Target, a short subunit dehydrogenase from bacteria: MNRLNEKVALVMGAGRGIGRATAKLFASEGAKVAVLSRTQTQIDAVVSEIAAAGGTAIGIRCDISEAEQILSAVDKVVTTWGAIDILVNNALDSSVVFSTVGLLPVSMTPC

Starting binder, an antibody Fv with heavy (H:) and light (L:) chains: VH: EVQLVESGGGLVKPGGSLKLSCAASGFTFSNYHMSWVRQTPEKRLEWVAMIWDDGSGTYYPDSVKGRFTISRDNAKNTLYLQMSSLRSEDTAMYYCARSSFLRGFDYWGQGTLVTVSS VL: DIQMTQSPASQSASLGESVTITCLASQTKIMYVAWYQQKPGKSPQLLIYAASNLADGVPSRFSGSGSGTKFSFKISSLQAEDFVSYYCQQRYGASVTFGGGTKLEIK

Backbone model:
Amino acid sequence: MNRLNEKVALVMGAGRGIGRATAKLFASEGAKVAVLSRTQTQIDAVVSEIAAAGGTAIGIRCDISEAEQILSAVDKVVTTWGAIDILVNNALDSSVVFSTVGLLPVSMTPC
Amino acid sequence: EVQLVESGGGLVKPGGSLKLSCAASGFTFSNYHMSWVRQTPEKRLEWVAMIWDDGSGTYYPDSVKGRFTISRDNAKNTLYLQMSSLRSEDTAMYYCARSSFLRGFDYWGQGTLVTVSS
Amino acid sequence: DIQMTQSPASQSASLGESVTITCLASQTKIMYVAWYQQKPGKSPQLLIYAASNLADGVPSRFSGSGSGTKFSFKISSLQAEDFVSYYCQQRYGASVTFGGGTKLEIK
């Protein structure tokens, strides 16, 4: 079911748990998914799972407590796919995320 | 204090080559994407290259693609622009700029002048 | 590539007046624009990012607005140092495009 076809989604905390499940679901619905986590091995695993299922993803290591890393990650997603349509915030403390990307004209989805 | 200092500009003949440098200080250089932006004699601003913070991605507009190469040395806090096959329309003030999609070009150097003339 | 049409190319105004500068994007794909000031002999300086946010240290008389294809930049209560040049900038993907600039001149 391609409900998100051609959409670009940035998923924070996507290396495990709910974030990982969200990234895989969005990719299965046709989204291009940026998988953000602090842990490179978790990122690589999720990206590989999405690719194996025929989906599209890139992985970006990002500590969401650091504004410059969030800015860098957004830049990489925009550079790769043009824009961001959906931002999924999967973090307990999202104050840096909101102050950094809260003005993006995108759908922001807390988990 | 963030500082960006360009160097390496000068006079070159058409078809020639030149390498620009930008020394960065006052911030963690390896955390930021960097760009070169030029300003023509007509005062038009033109982006000419971007490089990701770790150097793993480089991007150019069609006007310079294949002729210009952006690179960086994070150990030396230095950004580079290798220019080749230079044309008269490449005459400009070349600025080093800190790049961010969300924050724009928030810091610029003072520029280095490149003149391409017979 | 997305073209940015900045208008006017030049504008005369008096101290204390307000002026508005406009940028039109050729496509609706852009998310927002940045605005820069450039004083003679100096590099550009960021004033506005993400269409409406003031960069650190920028006086509140500067403001930005807009979305889609139309973006506006306003200076309220013009001061002598404001009679310089202004540029808008958009980005889509890796591609960055600047407007043609507006020179603001004292009347």

All structures and binding effects described here are computed; none has been measured. Numbering is sequential along each chain.

The antibody sits on a helical face of the target, spanning Glu68 to Thr80, with Thr100, Leu103 and the neighbouring loops at its edge. The surface is mixed: Glu68 and Asp75 are acidic, Lys76 is basic, Ser72 and Thr79 are polar, and Leu71, Val74 and Leu103 are greasy. In the starting model, H:Asn31 and H:His33 hydrogen-bond to target Glu68 and Ser72, H:Asp53 forms a salt bridge with Lys76, and H:Leu102 fills the hydrophobic patch. The light chain covers the loops and reaches Asp75 and Thr79 through L:Arg91. This design is the first reference.

## Trial 1: CDR-H3

H:Ser100→Thr + H:Phe101→Tyr + H:Arg103→Lys leaves predicted binding about level with the reference, which stays. H:Tyr101 keeps the backbone hydrogen bond to target Asp75 and the packing on Asp75 and Val78 that H:Phe101 had. H:Thr100, like the serine, makes only slight contact. H:Lys103 loses the arginine's packing on Leu71 and its hydrogen bond to the backbone of Thr100. That loss carries little visible cost, perhaps because the aromatic neighbour at 101 holds its place.

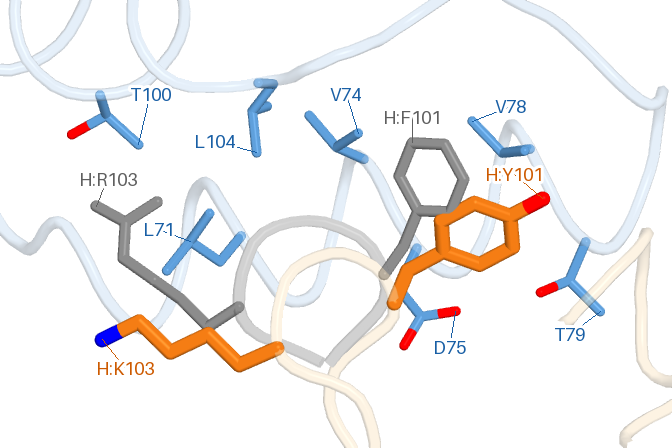
Close-up of H:Phe101→Tyr and H:Arg103→Lys near target Leu71, Asp75, Val78 and Thr100, with the old side chains gray, the new ones orange and the target blue. In every panel, a dashed line is a polar contact in that particular model; a bond that most other predictions lack is treated as absent in the text.

## Trial 2: CDR-H1 and CDR-H3

H:Asn31→Tyr + H:Ser99→Asp is predicted to diminish binding, so the reference stands. H:Asn31 hydrogen-bonds to target Glu68; H:Tyr31 instead lies against Glu68 and Gln69. H:Asp99 has no lasting contact, where the serine grazed Asp75. The whole pose shifts, costing H:Phe101 its backbone hydrogen bond to Asp75 and H:Leu102 its packing on Leu71. The larger ring at 31 may be hard to fit, but the two replacements cannot be separated.

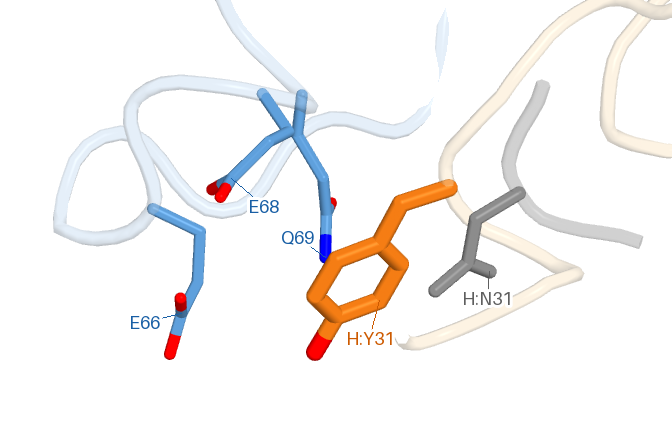
Close-up of H:Asn31→Tyr beside target Glu66, Glu68 and Gln69.

## Trial 3: CDR-H3 and CDR-L1

With H:Phe105→Tyr + L:Ile30→Lys, the modelled interface improves, and the pair becomes the new reference. H:105 has no lasting target contact before or after. L:Ile30 also touches nothing steadily, whereas L:Lys30 forms a salt bridge with target Asp85 and hydrogen-bonds to the backbone of Pro105. Opposite charges probably account for the new link, though the trial does not isolate its share of the gain.

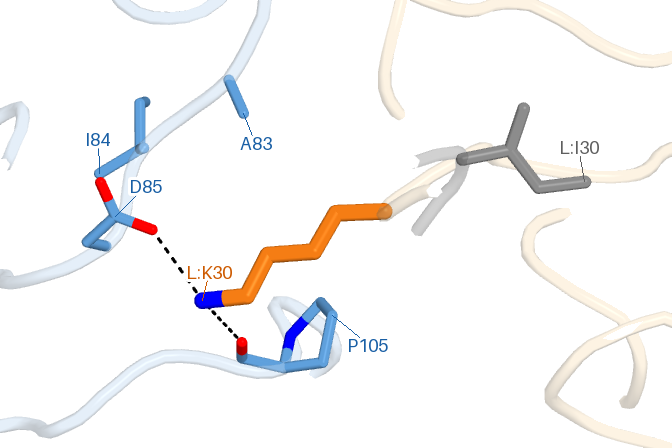
Close-up of L:Ile30→Lys beside target Ala83, Asp85 and Pro105.

## Trial 4: CDR-H2 and CDR-L3

H:Tyr59→Asn + L:Ala94→Glu makes the modelled interface deteriorate; neither replacement is kept. Both positions start packed on target Thr79. H:Asn59 loses that contact entirely, and L:Glu94 only grazes the threonine. Nearby, H:Met50 and H:Trp52 also loosen their hold on Thr79. A likely reason is that a small polar group and a charged one cover this spot less well than the tyrosine and alanine.

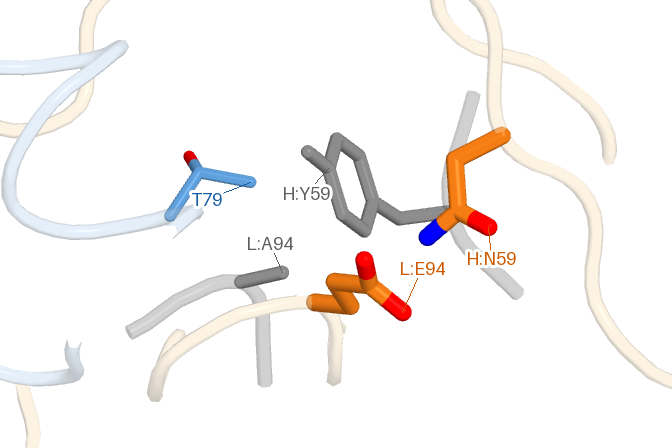
Close-up of H:Tyr59→Asn and L:Ala94→Glu around target Thr79.

## Trial 5: CDR-H3 and CDR-L1

For H:Ser99→Asp + H:Phe101→Ala + L:Tyr32→Leu, predicted binding is roughly unchanged, and the reference is retained. H:Ala101 preserves the phenylalanine's backbone hydrogen bond to target Asp75 and its packing on Asp75 and Val78, which suggests that the large ring is not essential. L:Leu32 only skims Leu104, where the tyrosine packed on Leu104 and Pro105. H:Asp99 still makes slight contact with Asp75, while the salt bridge from L:Arg91 to Asp75 disappears.

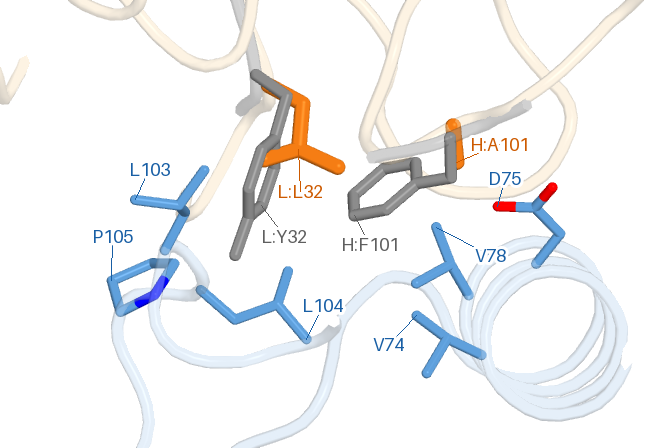
Close-up of H:Phe101→Ala and L:Tyr32→Leu near target Asp75, Val78, Leu104 and Pro105.

## Trial 6: CDR-L1 and CDR-L3

L:Lys30→Leu + L:Gly93→His comes out about equal to the reference and is not carried forward. L:Leu30 gives up the salt bridge with target Asp85 and the hydrogen bond to the backbone of Pro105. L:His93 trades the glycine's backbone pairing with Gly82 for a hydrogen bond to the backbone of Thr79 and packing on Thr79, Trp81 and Gly82. The histidine's added surface may offset the lost charge pairing.

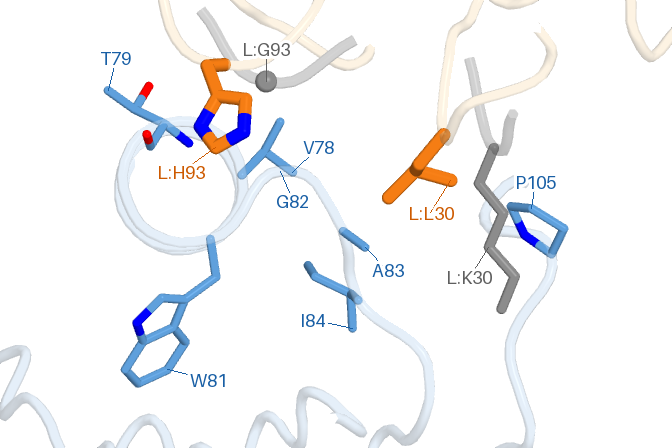
Close-up of L:Lys30→Leu and L:Gly93→His near target Thr79, Trp81, Gly82 and Pro105.

## Trial 7: CDR-H3 and CDR-L3

H:Leu102→Asn + L:Gly93→Ser is predicted to diminish binding; the reference remains. H:Leu102 packs on target Leu71, Val74, Val101 and Leu104, and H:Asn102 keeps none of this. L:Ser93 exchanges the backbone bond to Gly82 for a hydrogen bond to the backbone of Thr79. A polar asparagine is a poor match for a greasy patch, a plausible source of the decline, although the serine changes alongside it.

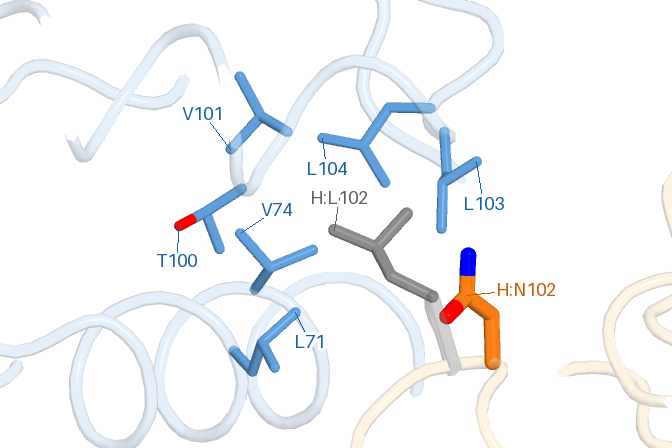
Close-up of H:Leu102→Asn among target Leu71, Val74, Val101 and Leu104.

## Trial 8: CDR-H2, CDR-H3 and CDR-L1

H:Trp52→Phe + H:Phe101→Ala + L:Tyr32→Leu is predicted to boost binding, and all three replacements enter the reference. H:Phe52 keeps the packing on target Lys76 and Thr79 but drops the tryptophan's hydrogen bond to Thr79, which L:Arg91 now supplies. H:Ala101 again retains its backbone bond to Asp75, and L:Leu32 packs on Leu104. The smaller aromatic at 52 may fit more easily, but it is never tested alone.

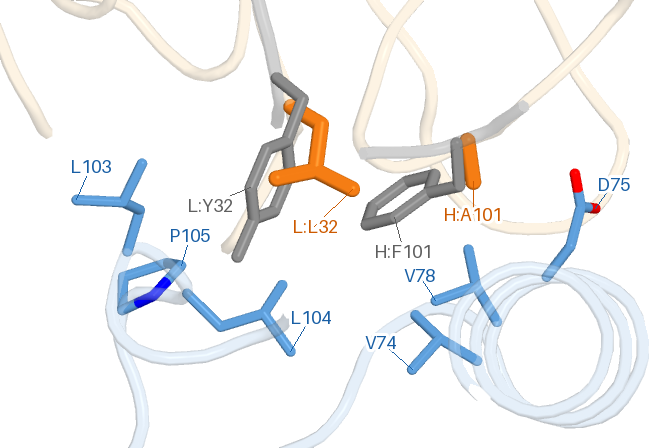
Close-up of H:Phe101→Ala and L:Tyr32→Leu near target Asp75, Val78 and Leu104.

## Trial 9: light-chain loops

L:Met31→Ile + L:Ala55→Gln + L:Ala94→Pro brings no clear change in predicted binding, so the reference holds. Positions 31, in CDR-L1, and 55, in CDR-L2, lack steady target contact before and after. In CDR-L3, L:Pro94 packs on target Thr79, which the alanine merely brushed. Meanwhile L:Leu32 loses its packing on Leu104, which could cancel the benefit.

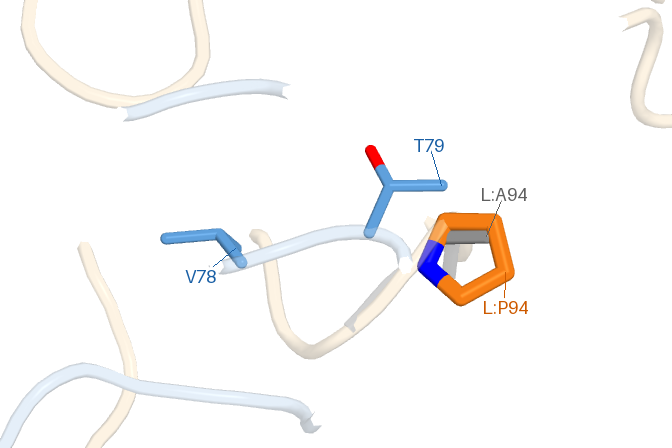
Close-up of L:Ala94→Pro beside target Val78 and Thr79.

## Trial 10: CDR-H1 and CDR-L1

Under H:Tyr32→Ser + L:Leu32→Ala, the modelled interface deteriorates, and the reference is unchanged. H:Tyr32 makes slight contact with target Glu68; H:Ser32 makes none that lasts. L:Leu32 packs on Leu104, and L:Ala32 does not. Both new side chains are smaller, so lost surface is the likeliest common cause, with no way to apportion it.

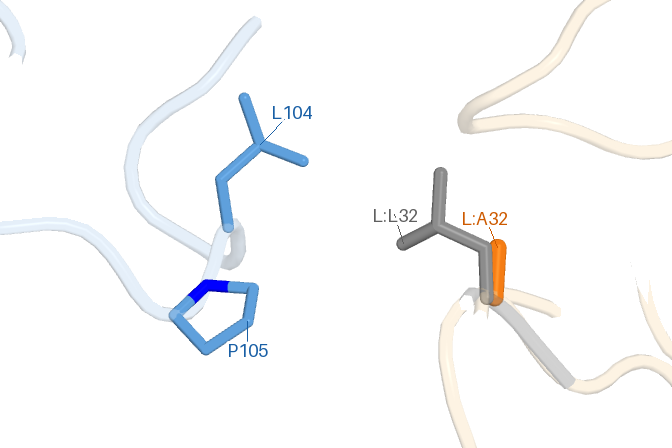
Close-up of L:Leu32→Ala near target Leu104 and Pro105.

## Trial 11: CDR-H1 and CDR-L3

H:Asn31→Tyr + L:Tyr92→Leu is predicted to diminish binding and is dropped. H:Tyr31 touches target Glu68 as lightly as the asparagine does in this reference. The clearer change is at L:92, where the tyrosine packs on Gly82 and Ala83 but the leucine only skims Gly82. Losing the broad aromatic ring may matter here, though H:Tyr31 could contribute.

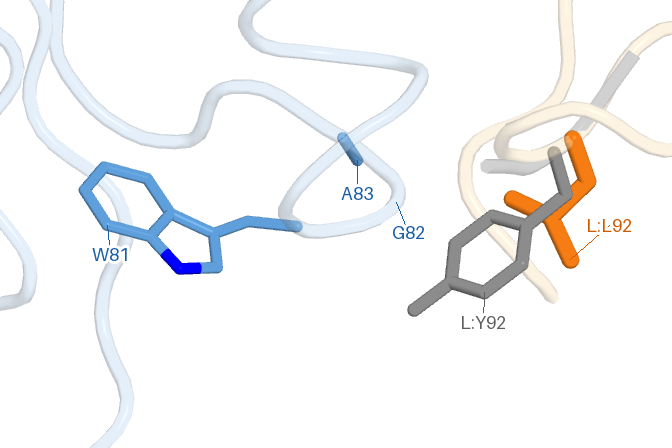
Close-up of L:Tyr92→Leu beside target Trp81, Gly82 and Ala83.

## Trial 12: CDR-H2, CDR-H3 and CDR-L3

With H:Phe52→Leu + H:Ala101→Met + L:Arg91→Lys, predicted binding falls sharply, and the reference stays. Beforehand, H:Phe52 packs on target Lys76 and Thr79, H:Ala101 bonds to Asp75 through its backbone, and L:Arg91 reaches Asp75 and Thr79. Afterwards the model cannot place the antibody reliably, so no new contacts can be read and the cause stays open among the three.

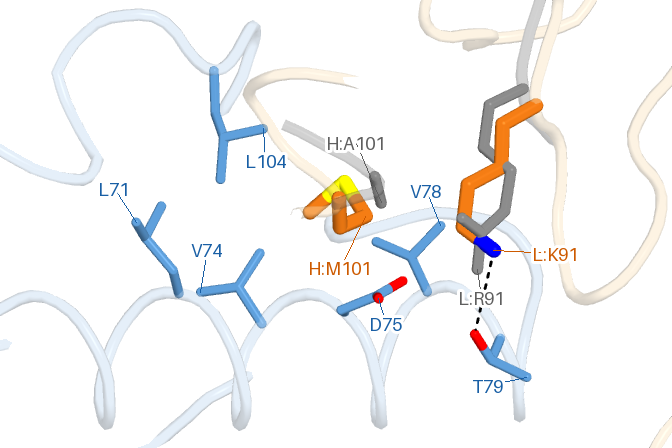
Close-up of H:Ala101→Met and L:Arg91→Lys near target Asp75, Val78 and Thr79, in a placement that is itself uncertain.

## Trial 13: CDR-H1 and CDR-L2

H:His33→Asn + L:Asn53→Val scores no real difference in predicted binding; the reference is kept. H:His33 hydrogen-bonds to target Ser72 and packs on Ser72, Asp75 and Lys76. H:Asn33 replaces all this with one hydrogen bond to Asp75. L:Val53 packs on Leu103 just as the asparagine does. The new polar contact may partly compensate for the lost ones.

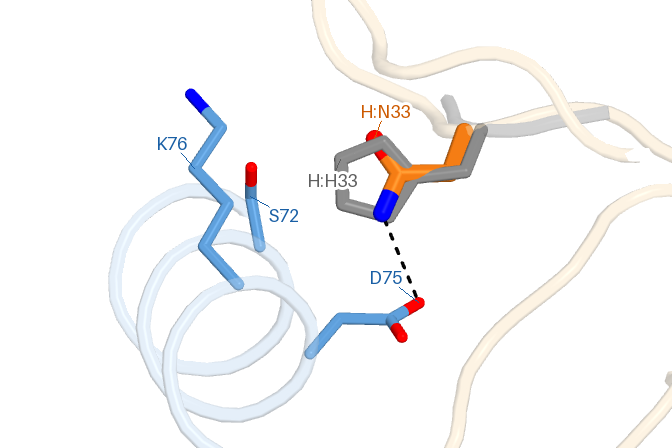
Close-up of H:His33→Asn near target Ser72, Asp75 and Lys76.

## Trial 14: CDR-H2, CDR-L2 and CDR-L3

H:Tyr59→Lys + L:Asn53→Tyr + L:Tyr92→Val causes a large predicted loss of binding, and none of it is adopted. H:Lys59 still packs on target Thr79, and L:Tyr53 still packs on Leu103. L:Val92, however, loses the tyrosine's contacts with Gly82 and Ala83, and L:Gly93 loses its backbone bond to Gly82. The smaller, non-aromatic valine is a plausible contributor, but the others cannot be excluded.

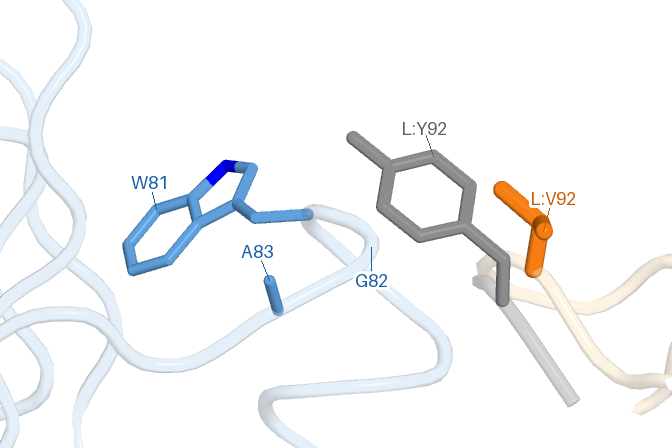
Close-up of L:Tyr92→Val beside target Trp81, Gly82 and Ala83.

## Trial 15: CDR-H1 and CDR-H3

H:Tyr32→Glu + H:Ser99→Ile makes the modelled interface worse, leaving the reference in place. H:Glu32 loses the tyrosine's light touch on target Glu68, as might be expected when an aromatic ring gives way to a like charge. H:Ile99 makes the same slight contact with Asp75 as the serine. H:Arg103 also loses its hydrogen bond to the backbone of Thr100.

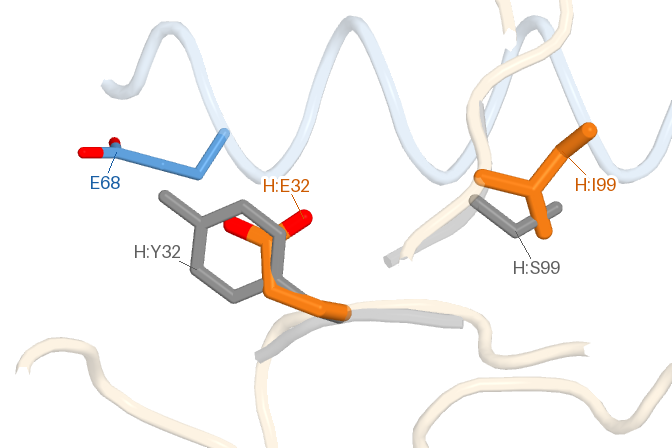
Close-up of H:Tyr32→Glu and H:Ser99→Ile, with target Glu68.

## Trial 16: CDR-H2 and CDR-L3

H:Asp53→Asn + L:Ala94→Pro is predicted to boost binding and becomes the reference. H:Asn53 gives up the aspartate's salt bridge with target Lys76 and hydrogen bond to Ser72, while L:Pro94 gains packing on Thr79. Elsewhere, the backbone of H:Asn31 now bonds to Ser72, and H:Ser100 bonds to Asp75. These gains may outweigh the lost charge pairing, but the contacts do not settle which replacement helps.

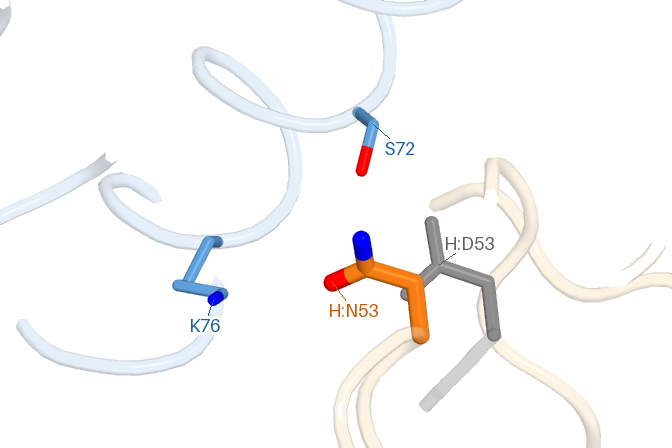
Close-up of H:Asp53→Asn near target Ser72 and Lys76.

## Trial 17: CDR-H1 and light-chain framework

H:Tyr32→Lys + L:Tyr49→Trp is predicted to diminish binding, and the reference survives. H:Tyr32 now hydrogen-bonds to and packs on target Glu68, whereas H:Lys32 only grazes Glu68 and Leu71. Opposite charge thus fails to make up for the missing ring in this model. L:Trp49 loses the tyrosine's packing on Leu103, so either replacement could be responsible.

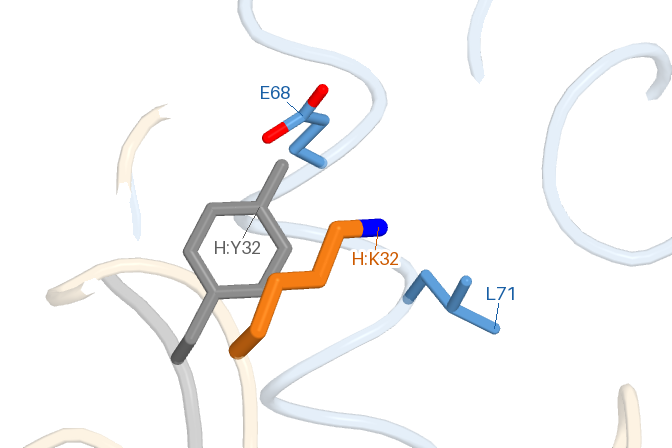
Close-up of H:Tyr32→Lys near target Glu68 and Leu71.

## The final design

The overall best is the reference from Trial 16, predicted to bind far better than the start. It carries H:Trp52→Phe, H:Asp53→Asn, H:Phe101→Ala, H:Phe105→Tyr, L:Ile30→Lys, L:Tyr32→Leu and L:Ala94→Pro.

Final binder: VH: EVQLVESGGGLVKPGGSLKLSCAASGFTFSNYHMSWVRQTPEKRLEWVAMIFNDGSGTYYPDSVKGRFTISRDNAKNTLYLQMSSLRSEDTAMYYCARSSALRGYDYWGQGTLVTVSS VL: DIQMTQSPASQSASLGESVTITCLASQTKKMLVAWYQQKPGKSPQLLIYAASNLADGVPSRFSGSGSGTKFSFKISSLQAEDFVSYYCQQRYGPSVTFGGGTKLEIK

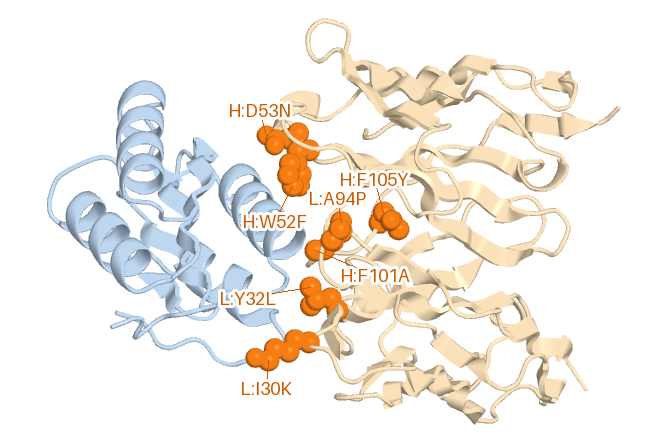
The whole final complex, with the target pale blue, the binder pale orange and the side chains that differ from the start shown as orange spheres.

## What this target wants from a binder

The predictions favor an aromatic H:Tyr32 against target Glu68: serine, glutamate and lysine all accompany losses. They also favor H:Asn31 over tyrosine, and a greasy H:Leu102 in the patch formed by Leu71, Val74 and Leu104, where asparagine accompanies a decline.

Around Thr79, they favor H:Tyr59, H:Phe52 and a compact L:94, with proline in the final design; glutamate at L:94 is best avoided. At H:101 a small alanine suffices, since the backbone makes the bond to Asp75. L:Leu32 suits Leu104 better than alanine appears to. L:Tyr92 is worth keeping, as leucine and valine both accompany losses, although the final model shows no steady contact there.

Other positions look more forgiving: H:His33→Asn, H:Arg103→Lys and L:Asn53→Val each sit in trials with little net change. L:Lys30 arrives with a gain, yet leucine there, paired with L:His93, does about as well. Nearly all these replacements were tested in company, so each lesson is a lean, not a proof.